How does a small protein grip a surface that mixes exposed backbone, greasy side chains and charges? Backbone groups need hydrogen-bond partners to replace water, nonpolar patches need cover, and charges are costly to bury alone. Here that surface belongs to an abalone (Haliotis) protein, C-type lectin domain family 6 member A-like.

Target sequence: MSKECVLYQRSVSTTDDFTISPSVTVYGVCPSGFSVLHRRCIKIVTDRLNWNAAKELCRGHGAELITLESQAKMSTFRDLMLADGYGSYNDYFWCGASEVNGVWQWIDGETFSSNSDLWCDNQPGGANEHCTMIRKETFNCFHDELCDSNHPFVCEIEI

Starting binder sequence: MSKDKKIAFIFLDEEDPDYLFIDLIEKKNGEIRSMILRVPLDGEDTKKIVEELKKKGYKVKIVR

Modelled complex:
Amino acid sequence: MSKECVLYQRSVSTTDDFTISPSVTVYGVCPSGFSVLHRRCIKIVTDRLNWNAAKELCRGHGAELITLESQAKMSTFRDLMLADGYGSYNDYFWCGASEVNGVWQWIDGETFSSNSDLWCDNQPGGANEHCTMIRKETFNCFHDELCDSNHPFVCEIEI
Amino acid sequence: MSKDKKIAFIFLDEEDPDYLFIDLIEKKNGEIRSMILRVPLDGEDTKKIVEELKKKGYKVKIVR
């Protein structure tokens, strides 16, 4: 029996009842307190921790630090953050990327170039700044930073 | 206290371009609930879903 038939008949917990076509299915639901972003679930954590402590907190909840590996995902993340009022928050957020042996990589080990369009202008910049954060206020590009600095962060899980 | 919000992001299913995903996020009374719908890319059905989302108060954004 297909998953689509069962899921269509169940009420959606996050919204009021929709009158929708039988061909529309609920693909997934995020845990309470998480928002959907690009087929993943994210949680914004405003406690300020260093990069490794933030990573371990996400992992303790079955998540990872967010990866913003495409302009499309970053753009949707920006819209979500701005809609939730973080445009005036005035702090950068840790993301799930670090520099290991001179090579930038996402938390899953996939590498990316220091010349990527995902970096802000003149970034990455510091020789001892080995951890990645998303630019405050605009949320549209990365900065590098000292991994021991304390910042808010974003956890992500797959659906 | 915190603002109630409803946001919908709409984008193509890259693995099956006959479908769309709709990311629905609702913040109500400080609680966040969200889900993903998968809908066929059909001009009339898509229009109906977008209109229903707007009637329910969603800010709708087309991604890509």

The binder is a 64-residue minibinder whose third strand pairs with the target's backbone. All structures and binding outcomes here come from computational prediction, and none from an assay. Mutations always refer to the binder.

Problem: What happens with S34I and L37A, both in strand 3?

Solution: The design is a poorer predicted binder. S34 had hydrogen-bonded to the backbone of target C30, F34 and V36, while L37 lay against target V24 and V26. The mutant cannot be placed reliably, so losing a hydroxyl and shrinking a nonpolar side chain are only possible causes.

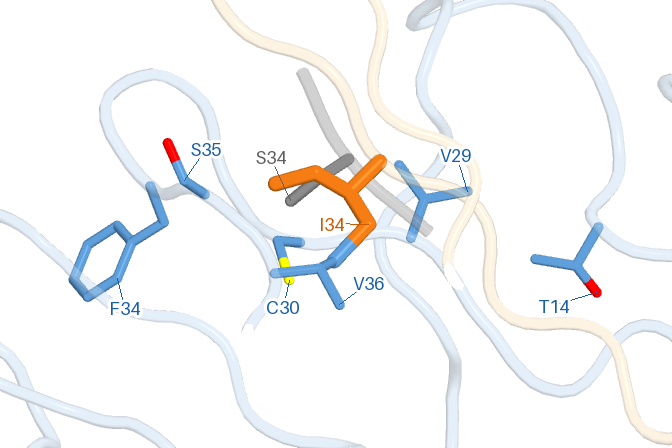
S34I near target C30, F34, S35 and V36, with the old side chain gray, the new one orange and target residues blue. In every panel, a dashed line is a polar contact in that particular model; only those that persist from model to model count as bonds in the text.

Problem: Does F21Y, in strand 2, make a difference?

Solution: Predicted affinity is essentially unchanged. F21 rests on target Y27 and R39. Tyrosine keeps the ring, but the modelled complex is too uncertain to show what its hydroxyl does. The starting design remains the running best.

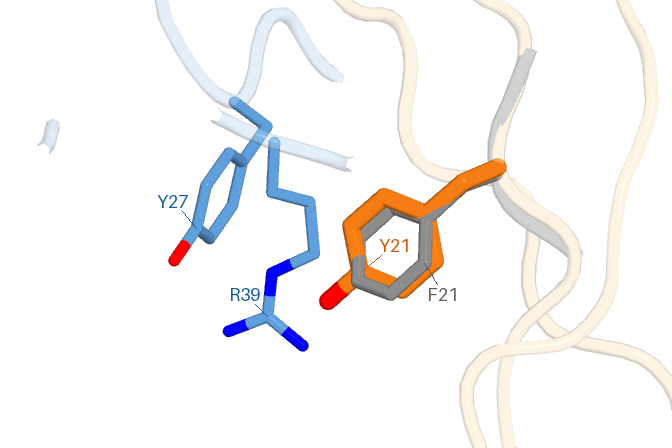
F21Y with target Y27 and R39.

Problem: What follows from D23N in strand 2 together with I36L in strand 3?

Solution: Predicted affinity increases greatly, and this becomes the running best. N23 keeps aspartate's contact with target V36 and hydrogen bond to the H38 backbone, and adds packing against target L37 and H38. L36 preserves the backbone pairing with target Y27 and G28 and still touches Y27, R39 and I159, though no longer V36. Binder V63 also reaches target A72. A neutral amide may be easier to bury than a carboxylate, but either mutation could be responsible.

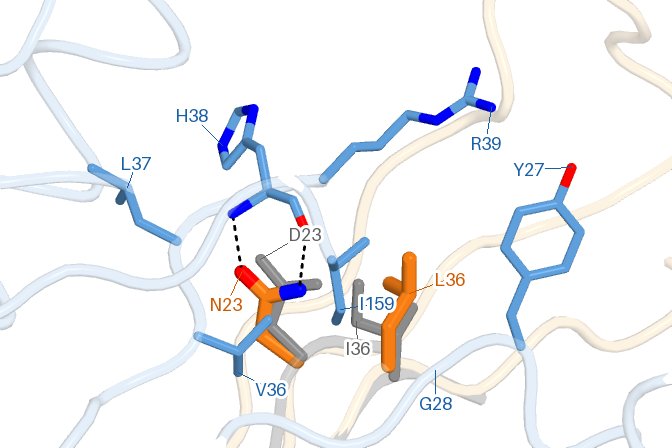
D23N and I36L with target Y27, G28, V36, L37, H38 and R39.

Problem: How do N23Q and L24A, neighbors in strand 2, fare?

Solution: This is a far poorer predicted binder. Glutamine lengthens the side chain that bonded to the target H38 backbone, and alanine removes most of the one touching target F18. Either could hurt, but no dependable pose shows how.

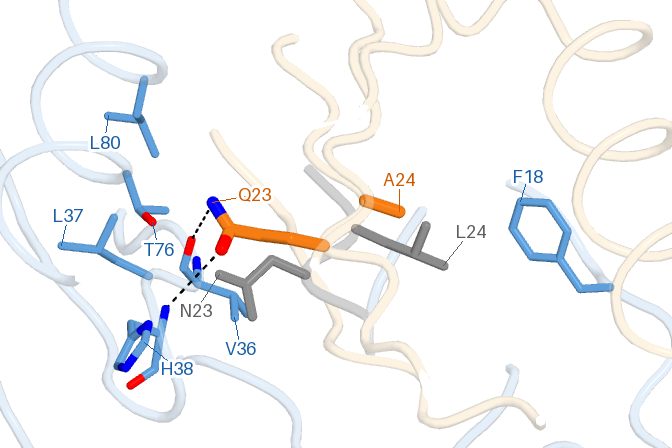
N23Q and L24A near target F18, V36, L37 and H38.

Problem: What about F11L in strand 1 with P40R in strand 3?

Solution: Predicted affinity holds about level, and neither is kept. Leucine touches target H38 as phenylalanine did, suggesting that a ring is not essential. R40 trades proline's packing on target S23 for a backbone hydrogen bond, while binder V63 loses target A72.

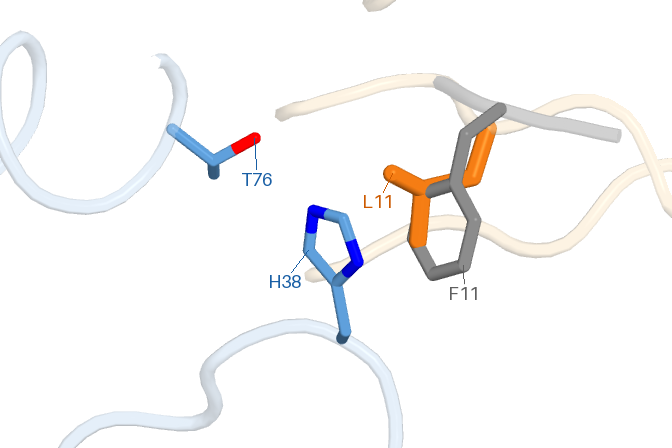
F11L with target H38 and T76.

Problem: What do M1G at the N terminus and I25N in strand 2 do?

Solution: They give a better predicted binder, the new running best. Position 1 has no stable target contact before or after. I25 lay against target V36, whereas N25 hydrogen-bonds to that residue's backbone and touches target S35 and L80. Binder D13 and D16 gain salt bridges to target R39, although binder K5 and I32 each lose an interaction. Satisfying exposed backbone is a plausible reason for the gain, but I25N is not tested alone.

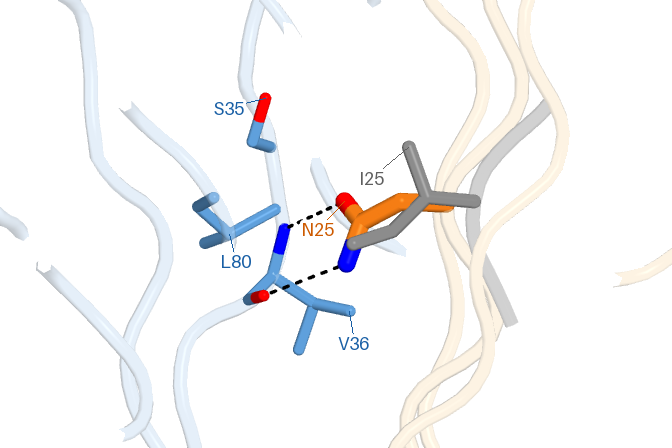
I25N with target S35, V36 and L80.

Problem: Where do F11H and P40L lead?

Solution: Predicted affinity decreases sharply. H11 still touches target H38, and L40 makes the same backbone bond to target S23 that R40 did, so local contacts explain little. Further off, the salt bridges from binder D13 and D16 to target R39 disappear, as does binder E44's bond to target S21. Those losses may outweigh the contacts gained elsewhere.

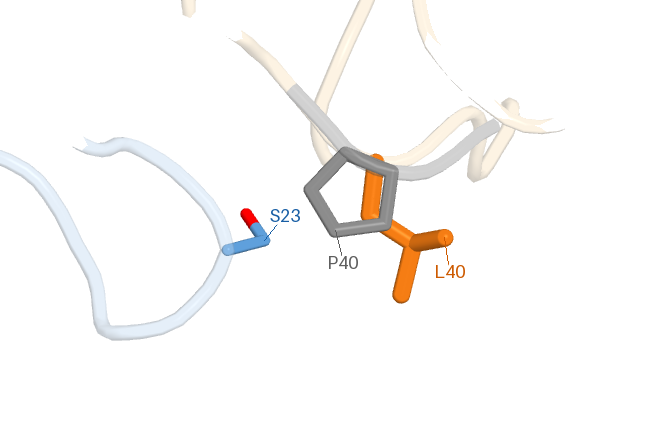
P40L with target S23.

Problem: What is the effect of K5Y, in strand 1?

Solution: Predicted affinity increases, and Y5 joins the running best. Lysine touched target A83 and D84 and formed a salt bridge with D84. Tyrosine gives up that bridge but extends the packing to target L80, and binder G1 gains a backbone hydrogen bond to target Y86. This mutation comes alone, so it earns the credit. Covering the helix with a ring is probably worth more than an exposed charge pair.

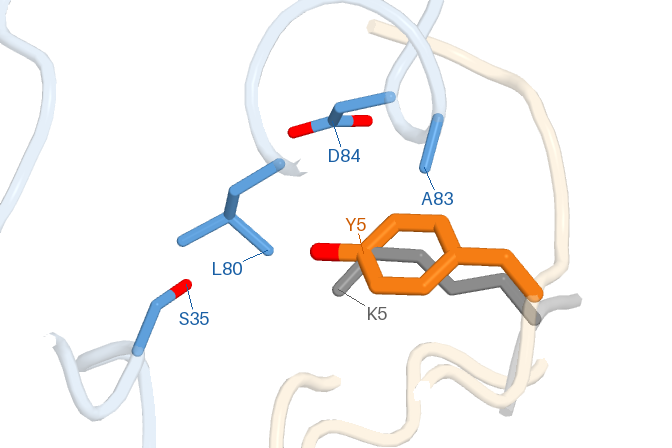
K5Y with target L80, A83 and D84.

Problem: How does I49Q, in the binder's helix, compare?

Solution: It is about as good a predicted binder, and is not adopted. Glutamine retains isoleucine's contact with target I20, reaches V24 and bonds to the backbone of T19 and S21. However, binder L53 loses target I20 and binder D16 loses target R39. Gains and losses seem to cancel.

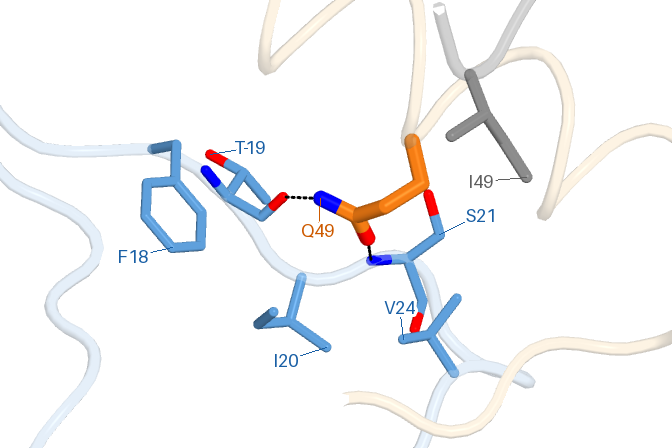
I49Q with target T19, I20, S21 and V24.

Problem: What comes of N23E with V63T, in strand 4?

Solution: Predicted affinity decreases. E23 keeps the bond to the target H38 backbone and adds one to the R39 backbone. T63 leaves target A72 and only grazes H38 and T76. The extra hydrogen bond may not repay burying a charge, or the lost valine contact may be the cost.

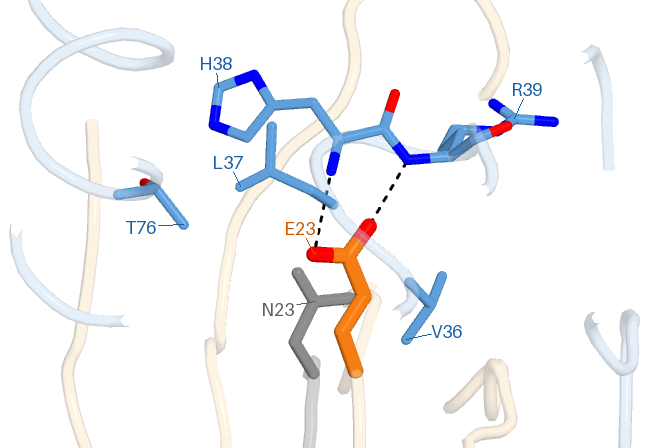
N23E with target V36, L37, H38 and R39.

Problem: Do E52K and K56M, both in the helix, matter?

Solution: Predicted affinity hardly moves, so the running best stands. Both positions still touch target I20, and M56 replaces lysine's bond to the target D17 backbone with packing. The carbon portions of these side chains may matter more than their charges.

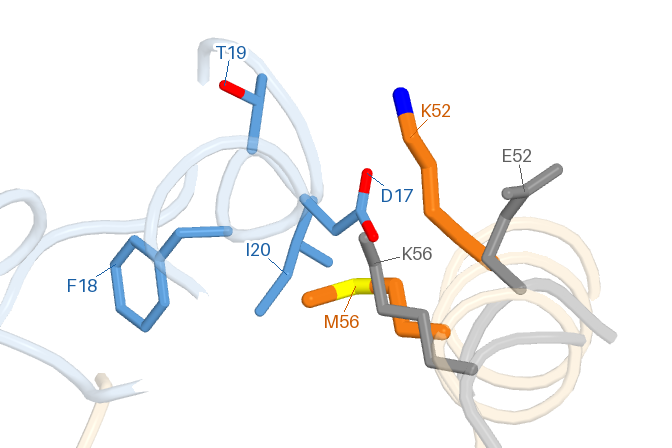
E52K and K56M with target D17 and I20.

Problem: What happens with K27G in strand 2 and L36M?

Solution: The design is a comparable predicted binder, and is set aside. G27 loses lysine's salt bridge to target D84, while M36 reproduces leucine's backbone pairing and its contacts with target Y27, R39 and I159. The bridge looks dispensable, although a new one from binder E15 to target R39 may compensate.

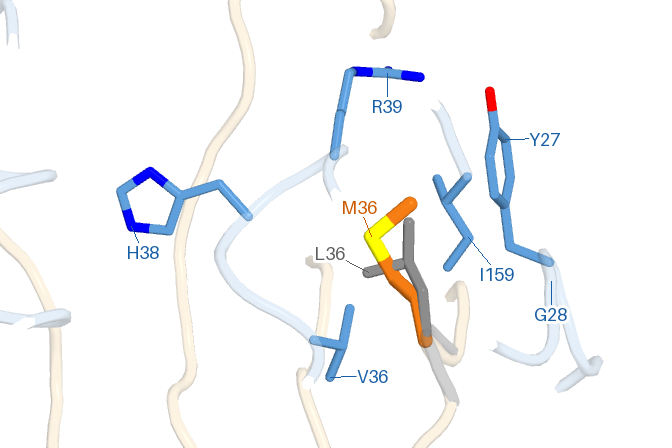
L36M with target Y27, G28, R39 and I159.

Problem: And I32L, in strand 3, with V63D?

Solution: The result is a poorer predicted binder. L32 still touches target G33 and adds F34, but loses isoleucine's backbone bond to G33. Binder S34 also loses its bond to the target V36 backbone. D63 swaps packing on target A72 for hydrogen bonds to H38 and T76. Frayed strand pairing or the new charge could be responsible.

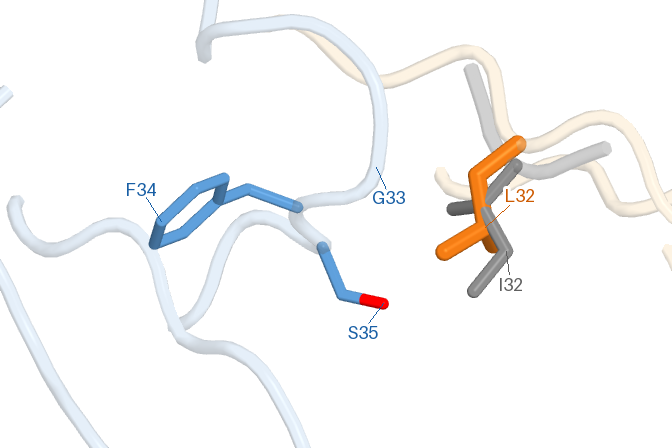
I32L with target G33, F34 and S35.

Problem: How do N23R and V63L perform?

Solution: Predicted affinity decreases steeply. R23 touches target V36 and L37 but loses the bond to the H38 backbone, and L63 shifts from target A72 to T76. Binder Y5 and F9 both lose target L80. The larger side chains may push the sheet off the target helix, though their effects cannot be separated.

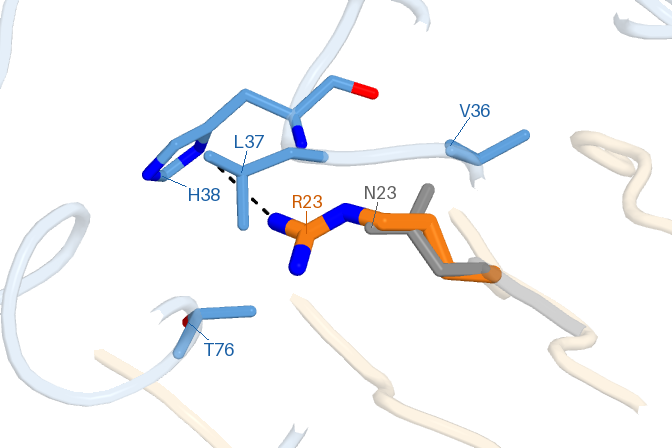
N23R with target V36, L37 and H38.

Problem: What does L24V do?

Solution: Predicted affinity stays much the same, and L24 is retained. Valine touches target F18 as leucine does, so a somewhat smaller nonpolar side chain appears sufficient.

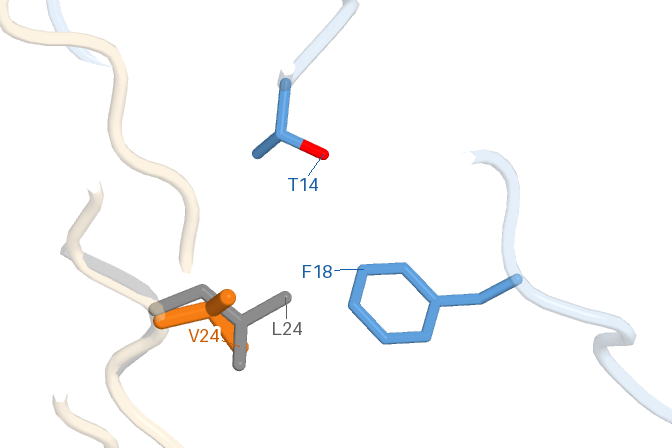
L24V with target T14 and F18.

Problem: What results from N25I with L36E?

Solution: This design is a poorer predicted binder. I25 touches target S35 and V36, but gives up asparagine's bond to the V36 backbone and contact with L80. E36 keeps the strand pairing and bonds to the target R39 backbone, yet loses I159. The pair plausibly puts a nonpolar group against polar backbone and a charge against nonpolar surface.

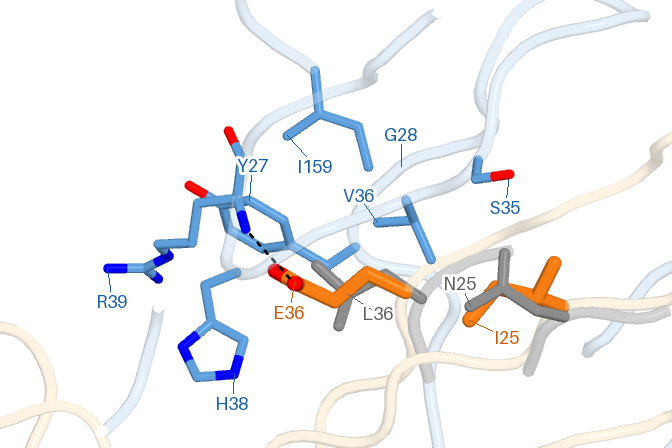
N25I and L36E with target Y27, S35, V36, R39 and I159.

The best design overall carries M1G, K5Y, D23N, I25N and I36L. It is a far better predicted binder than the start, with a confidently modelled interface.

Final binder sequence: GSKDYKIAFIFLDEEDPDYLFINLNEKKNGEIRSMLLRVPLDGEDTKKIVEELKKKGYKVKIVR

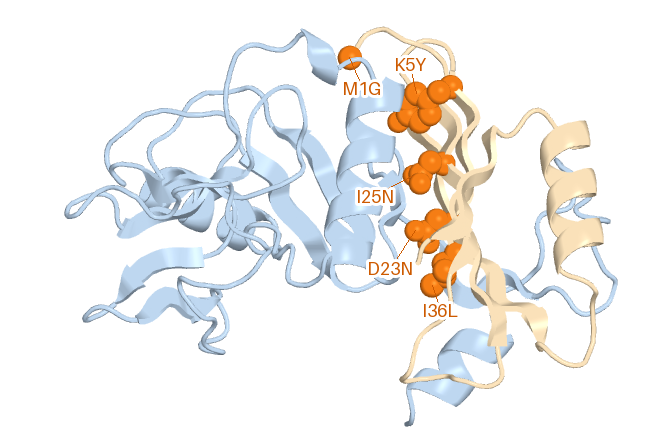
The final complex, with the target pale blue, the binder pale orange and side chains that differ from the start as orange spheres.

So what does this target want? The predictions favor an intact strand pairing, with binder positions 32, 34, 36 and 38 bonded to target backbone from T25 to G33. Along that strand they favor leucine or methionine at 36, facing target Y27 and I159, and keeping S34 and L37. Beside it, they favor asparagine at binder 23 and 25, short neutral amides that meet the backbone of target H38 and V36.

Against the target helix, the predictions favor tyrosine at binder 5, supported by F9 and V63. Acidic binder residues at 13 and 16 pair with target R39 in the best design, while positions 24, 49, 52 and 56 tolerate some variation against the target's F18 and I20.

They disfavor longer side chains at binder 23, glutamate at 36, replacing V63, and F11H with P40L. Each of these warnings comes from paired mutations, so the blame on any single residue remains tentative.